# Substitutions in a minibinder against a rice ubiquitin-like domain

The target was the ubiquitin-like domain of phosphatidylinositol 4-kinase gamma 4 from rice (Oryza sativa subsp. japonica). The site covered a face of its β-sheet and the neighbouring loops.

Target sequence: RAISIETANGKKFQFQVESCCNVGYLKDKLSAESGQQLGSLKDQRLVFDGEELEDNQLIADISKKGAAVIHLFIRRPAK

Starting binder, 77 residues: SMDYELAADIYNFVIDVEENREDEGVYMSRSMMETLLKVAEKLRERFKREDSKEARRMIRILERIKRILERFLEEMQ

Modelled complex:
């Protein structure tokens, strides 16, 4: 399954993942691709179709029709 | 709850972008603005159903988020 992740500043990551993979796996791949510059998995906020994705959610459940575009922003510390 | 945390995290993120827009590398794409607007509206609807003092405060915060994002989108026109 082709998955596109777009950051807040428009940078794009492209992945081919099996539909049985979960969001947590996807966050691991993002960290690896970015050289660990995205902070902890807990700080990576992934959003699709107006909803935040949960780590245990399956990729198959996010998009029924193939490619999905997911948005990423990084959690900021509370003030 | 996770809805409160998500709303707060979006607010902090949007405010940081607003305050630092002039800095190199601190901006938000149109695509991200549009998705955060959708999130903010869905959260506002959920907080309306809760009908509590805390939820009303979060609704005001979400409305501010939406105004900021709408202004960002207008500036990109």
């Amino acid at each position: 399954r082709a998955i596109s992740i777009e950051t807040a500043n428009g940078k794009k990551f492209q992945f081919q993942v099996e539909s049985c993979c979960n969001v947590g796996y996807l966050k691991d791949k993002l960290s690896a691709e970015s050289g660990q510059q995205l902070g902890s998995l807990k700080d990576q906020r992934l959003v699709f179709d107006g909803e935040e994705l949960e780590d245990n959610q399956l990729i198959a459940d996010i998009s029924k029709k193939g490619a999905a575009v997911i948005h990423l922003f990084i959690r900021r510390p509370a003030k | 709850s996770m809805d409160y945390e998500l709303a707060a995290d979006i607010y902090n993120f949007v405010i940081d972008v607003e305050e630092n827009r002039e800095d190199e590398g601190v901006y938000m794409s149109r695509s991200m603005m549009e998705t955060l607007l959708k999130v903010a509206e869905k959260l506002r609807e959920r907080f309306k159903r809760e009908d509590s003092k805390e939820a009303r405060r979060m609704i005001r915060i979400l409305e501010r988020i939406k105004r900021i994002l709408e202004r960002f989108l207008e500036e990109m026109q």

All structures and outcomes here came from computational prediction, and no binding was measured.

In the starting model, the binder's first helix crossed target Phe73 and reached target Arg45, Glu52, Arg75 and Arg76. A binder loop ran beside target Ala8 and Asn9, and the second helix lay along target His71, Phe73 and the Asp49 to Glu51 turn. Each step was made from, and compared with, the best design so far, called the reference.

## Step 1: Phe13 to Gln

Changing Phe13 to Gln, in the binder's first helix, gave a large predicted loss. The ring had rested against target Ala8 and Phe73, whereas glutamine kept only Phe73. A polar amide was probably a poor cover for this nonpolar patch. The starting design remained the reference.

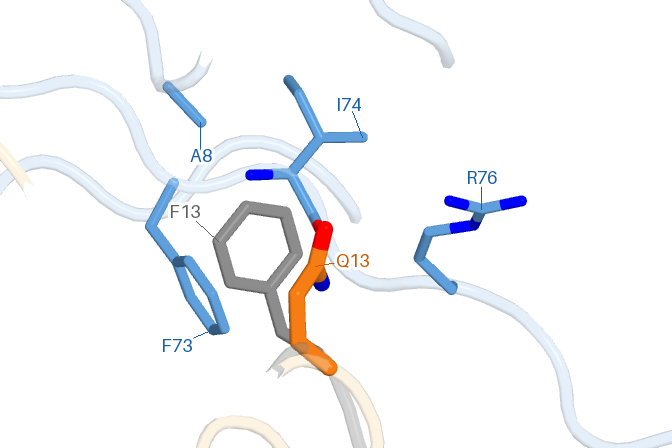
Binder Phe13 to Gln, with the old side chain in gray, the new one in orange, and target Ala8, Phe73, Ile74 and Arg76 in blue. The close-ups each come from a single predicted structure, whose polar contacts are dashed; some don't hold up in repeat predictions, and the text doesn't count them.

## Step 2: Leu6 to Phe

With binder Leu6 changed to Phe, computed binding went up. From the first helix, leucine had touched only target Glu52, while phenylalanine also reached target Arg45 and Phe73. A broad ring can lie against both an arginine and another aromatic side chain, which plausibly explained the gain. Phe6 was carried forward.

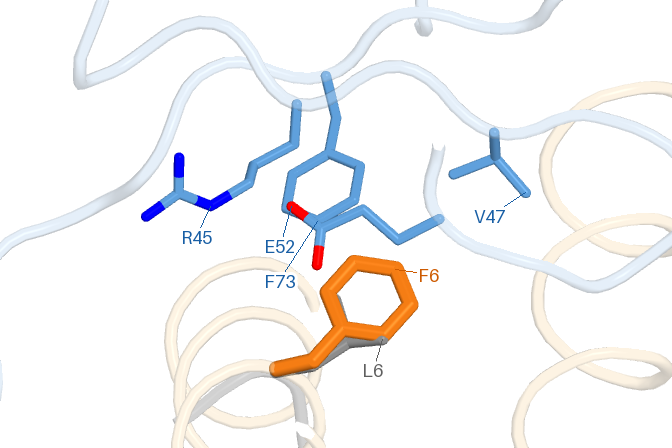
Binder Leu6 to Phe, with target Arg45, Val47, Glu52 and Phe73.

## Step 3: Phe13 to Ile and Tyr27 to Arg

The binder carrying Phe13 to Ile and Tyr27 to Arg underperformed the reference by a wide margin in silico. Isoleucine retained target Phe73 but lost Ala8 and Arg76. In the binder loop, tyrosine had leaned on target Asn9 and hydrogen-bonded to its backbone, whereas arginine only grazed that region. Binder Ser29 also lost a hydrogen bond to the target Ala8 backbone. This step could not divide the blame, and neither substitution was kept.

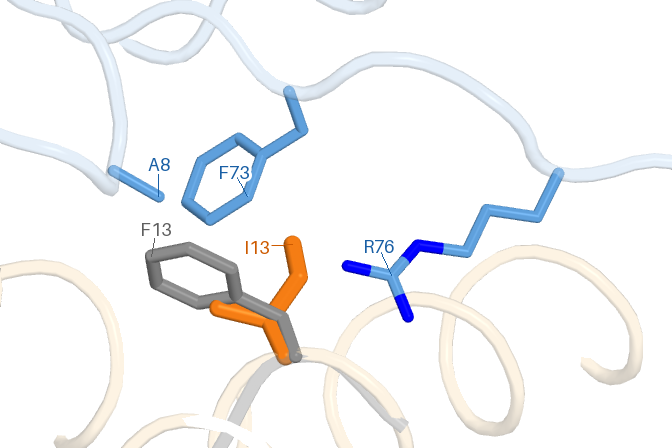
Binder Phe13 to Ile near target Ala8, Phe73 and Arg76, with the old binder overlaid on the new pose.

## Step 4: Arg46 to Phe

Arg46 to Phe, in the second helix, made the binder less likely to bind, by the model. Arginine had formed a salt bridge with target Glu51, and the ring found no lasting contact. This acidic edge apparently suited a positive charge better than a hydrophobic group, and Arg46 stayed.

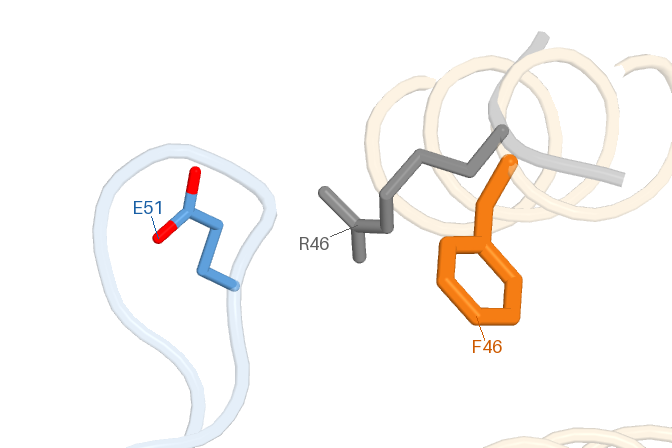
Binder Arg46 to Phe, with target Glu51.

## Step 5: Asn12 to Asp and Tyr27 to Arg

Together, binder Asn12 to Asp and Tyr27 to Arg brought a predicted loss. Asn12, in the first helix, had brushed the target's tail from Arg76 to Lys79, while aspartate skimmed only Arg76. Arg27 again gave up the hydrogen bond to target Asn9, and binder Phe13 slipped off target Arg76. Either substitution could have been responsible, and the reference stood.

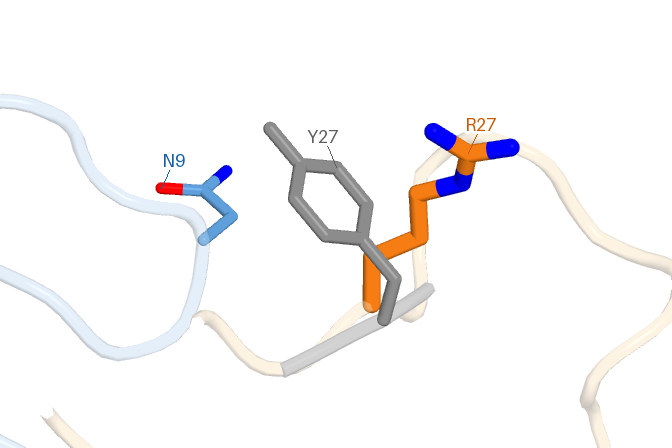
Binder Tyr27 to Arg, with target Asn9.

## Step 6: Asn12 to Asp and Glu19 to Asp

Computed binding went down when binder Asn12 to Asp was paired with Glu19 to Asp. Glu19, late in the first helix, had made a salt bridge with target Lys79. Aspartate has the same charge but is one carbon shorter, and it seemingly fell short. Asp12 again only skimmed target Arg76. Its presence in this loss and the previous one cast suspicion on it without isolating it. Both changes were dropped.

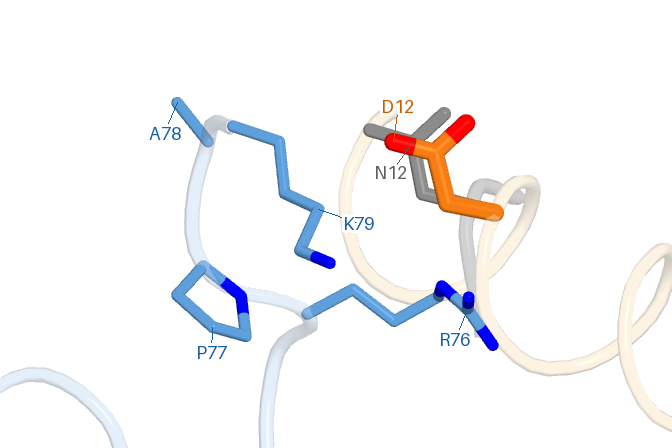
Binder Asn12 to Asp, with target Arg76, Pro77, Ala78 and Lys79.

## Step 7: Phe13 to Ile and Glu19 to Asp

A large predicted loss followed binder Phe13 to Ile with Glu19 to Asp. Isoleucine held target Phe73 and Arg76 but missed Ala8. The salt bridge to target Lys79 disappeared, as did a hydrogen bond from binder Ser29 to target Ala8. The resemblance to steps 1 and 3 pointed toward position 13, although isoleucine was never tested alone. The reference was unchanged.

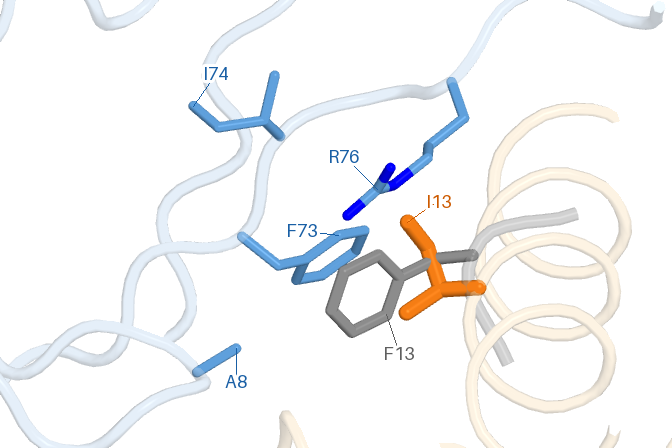
Binder Phe13 to Ile, with target Ala8, Phe73, Ile74 and Arg76.

## Step 8: Met32 to Ile

Met32 to Ile, in the binder's second helix, sent computed binding sharply down. Methionine had stretched across target Ala8, His71, Leu72 and Phe73. Isoleucine reached only Ala8 and His71, and binder Ser29 traded a hydrogen bond to target Ala8 for one to Glu6. A long, flexible chain probably followed the sheet better than a shorter, β-branched one. Met32 was retained.

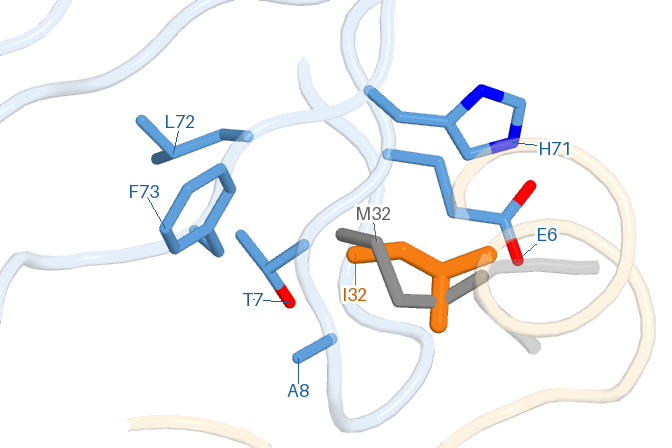
Binder Met32 to Ile, with target residues including Ala8, His71, Leu72 and Phe73.

## Step 9: Met2 to Arg

With Met2 changed to Arg, the binder outperformed the reference in silico. Methionine, at the start of the first helix, had made no stable contact. Arginine formed a salt bridge with target Glu52, which apparently outweighed its closeness to the positive target Arg45. Binder Asn12 also settled against target Arg76. Arg2 joined Phe6 in the reference.

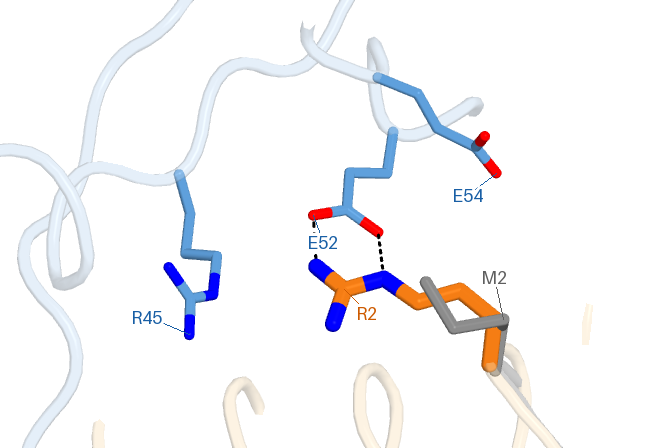
Binder Met2 to Arg, with target Arg45, Glu52 and Glu54.

## Step 10: Phe13 to Ser

Phe13 to Ser left the binder much less likely to bind, by the model. Serine still touched target Phe73 and Arg76 but not Ala8, and binder Ile10 also lost target Phe73. Every replacement of Phe13 had given up target Ala8, suggesting that the ring's reach across this patch mattered. Phe13 stayed.

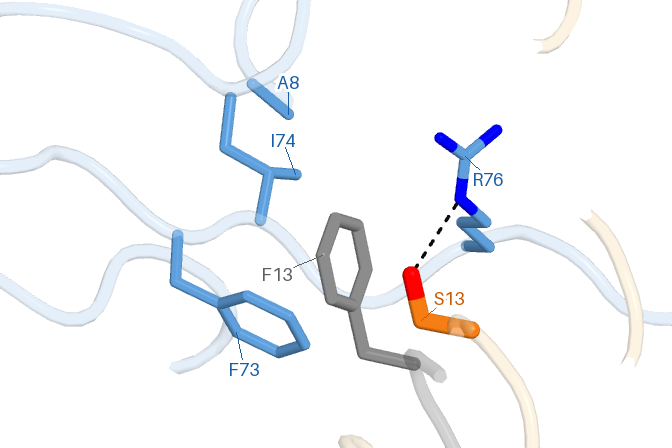
Binder Phe13 to Ser, with target Ala8, Phe73, Ile74 and Arg76.

## Step 11: Asp16 to Tyr and Val39 to Ala

Binder Asp16 to Tyr with Val39 to Ala left computed binding about level. In the first helix, tyrosine lay against target Arg76 as aspartate had, but without the salt bridge. In the second, alanine preserved valine's contact with target Gly50. Binder Arg2 gained a salt bridge with target Glu54, while binder Phe6 lost target Arg45. These shifts may have cancelled, and the pair was not adopted.

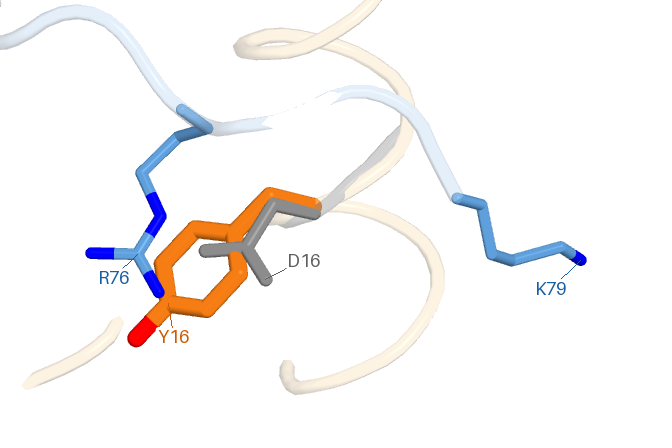
Binder Asp16 to Tyr, with target Arg76 and Lys79.

## Step 12: Asp16 to Tyr

On its own, binder Asp16 to Tyr roughly matched the reference in silico. The ring's contact with target Arg76 perhaps compensated for the lost salt bridge, since aromatic faces can associate with arginine. Comparison with step 11 also suggested that shortening binder Val39 had cost little. The reference kept Asp16.

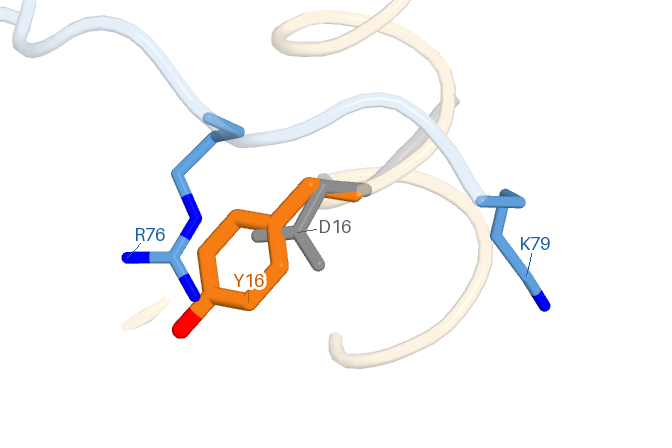
Binder Asp16 to Tyr beside target Arg76 and Lys79.

## Step 13: Asp16 to Tyr and Tyr27 to Arg

Combining binder Asp16 to Tyr with Tyr27 to Arg produced a predicted gain. Tyr16 again rested on target Arg76. Arg27 lost tyrosine's hold on target Asn9, but the backbone of binder Gly25 now hydrogen-bonded to that residue, and binder Lys42 nestled against target Glu51.

Set beside step 12, this result indicated that Arg27 helped when Tyr16 was present, possibly by letting the loop settle differently. Its own faint contacts did not explain the gain, and it had accompanied losses in steps 3 and 5, so the benefit may have depended on context. Both substitutions were carried forward.

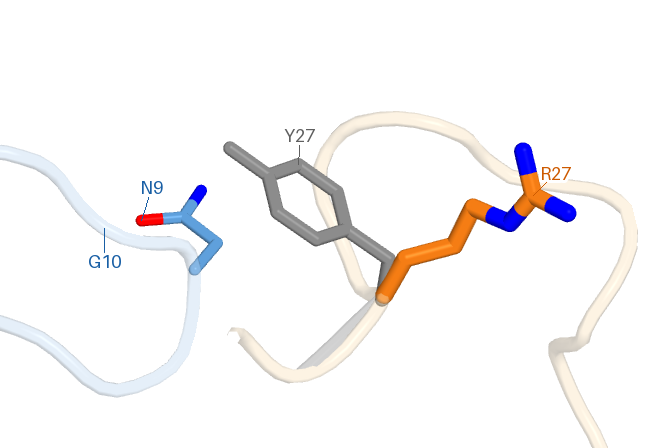
Binder Tyr27 to Arg, with target Asn9 and Gly10.

## Step 14: Met28 to Phe

Met28 to Phe, in the binder loop, caused a large predicted loss. Phenylalanine pressed against target Ala8, which methionine had only grazed. However, hydrogen bonds from binder Gly25 to target Asn9 and from binder Ser29 to target Ala8 were lost. The ring may have won its contact by distorting the loop, and it was not kept.

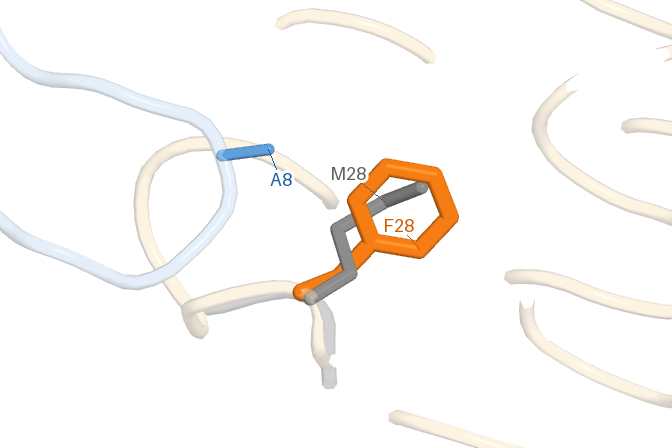
Binder Met28 to Phe, with target Ala8.

## Step 15: Phe6 to Leu and Arg46 to Ser

The binder with Phe6 to Leu and Arg46 to Ser underperformed in silico. Leucine kept target Glu52 but lost Arg45 and Phe73, and serine could not replace the salt bridge to target Glu51. Steps 2 and 4 suggested that both changes contributed, in unknown shares. The reference stood.

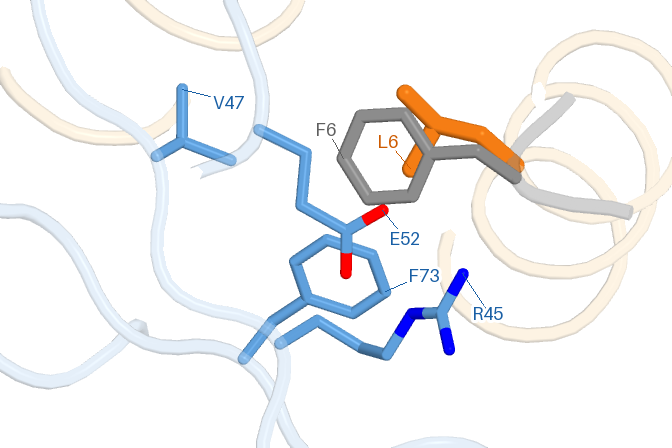
Binder Phe6 to Leu, with target Arg45, Val47, Glu52 and Phe73.

## Step 16: Met28 to Arg

Computed binding fell steeply with binder Met28 to Arg. Methionine's light touch on target Ala8 gave way to no persistent contact, while binder Gly25 lost target Asn9 and binder Ile10 lost target Phe73. Because aromatic and charged replacements both fared poorly, methionine probably served to shape the loop. It was retained.

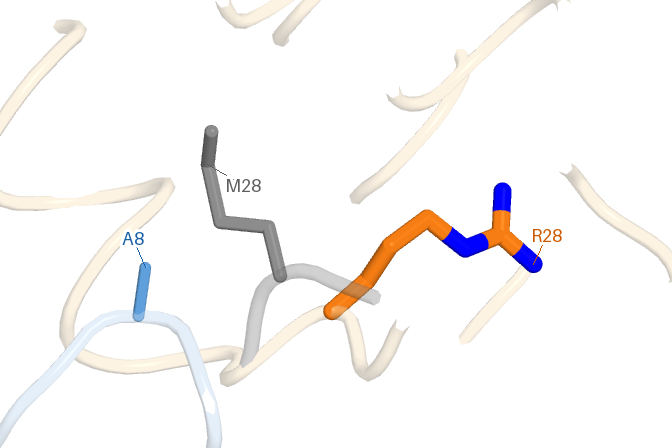
Binder Met28 to Arg, with target Ala8.

## Step 17: Met32 to Asn and Thr35 to Ala

By the model, Met32 to Asn with Thr35 to Ala made the binder far less likely to bind. The short, polar asparagine kept target Ala8 but lost His71 and Phe73. One helical turn along, alanine still touched target His71, as threonine had. Step 8 made position 32 the likelier cause, though the two were not separated. Neither change was kept.

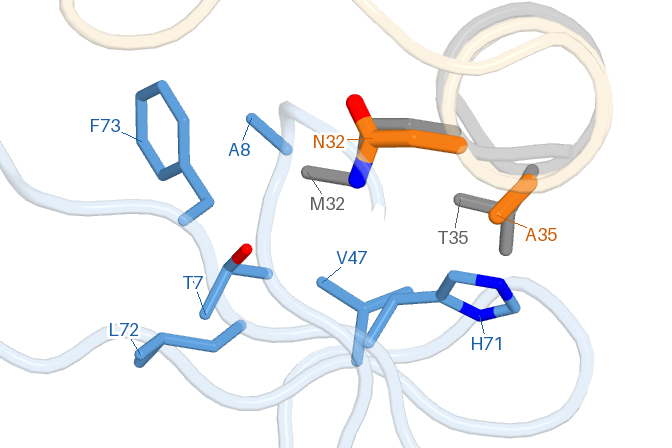
Binder Met32 to Asn and Thr35 to Ala, with target residues including Ala8, Val47, His71 and Phe73.

## The final design

The best design came from step 13 and carried Met2 to Arg, Leu6 to Phe, Asp16 to Tyr and Tyr27 to Arg. It far outperformed the start in silico, and its interface was predicted with confidence.

Final sequence: SRDYEFAADIYNFVIYVEENREDEGVRMSRSMMETLLKVAEKLRERFKREDSKEARRMIRILERIKRILERFLEEMQ

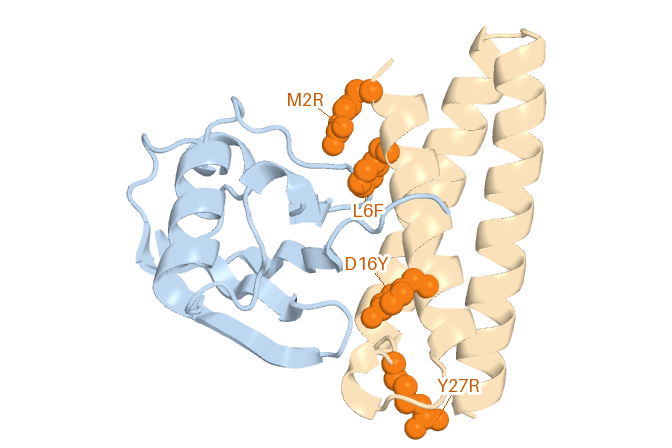
The whole final complex, with the target in pale blue, the binder in pale orange and the side chains that differ from the start as orange spheres.

## What this target wants from a binder

The predictions favored broad nonpolar coverage of target Ala8, His71 and Phe73, supplied by aromatic rings at binder positions 6 and 13 and a long, flexible methionine at 32. Around that core they favored positive side chains facing the target's acidic loop, with binder Arg2 at target Glu52 and binder Arg46 at target Glu51.

Opposite target Arg76, binder position 16 accepted aspartate or tyrosine, and tyrosine did best alongside binder Arg27. In the binder loop, the predictions favored keeping Met28 and the hydrogen bonds to target Ala8 and Asn9.

The changes to avoid, by the model, were above all smaller, polar or β-branched residues at binder positions 13 and 32, and a ring or positive charge at 28. Removing binder Arg46 was also disfavored, as were the designs with aspartate at 12 or 19, although those aspartates were tested only in combinations.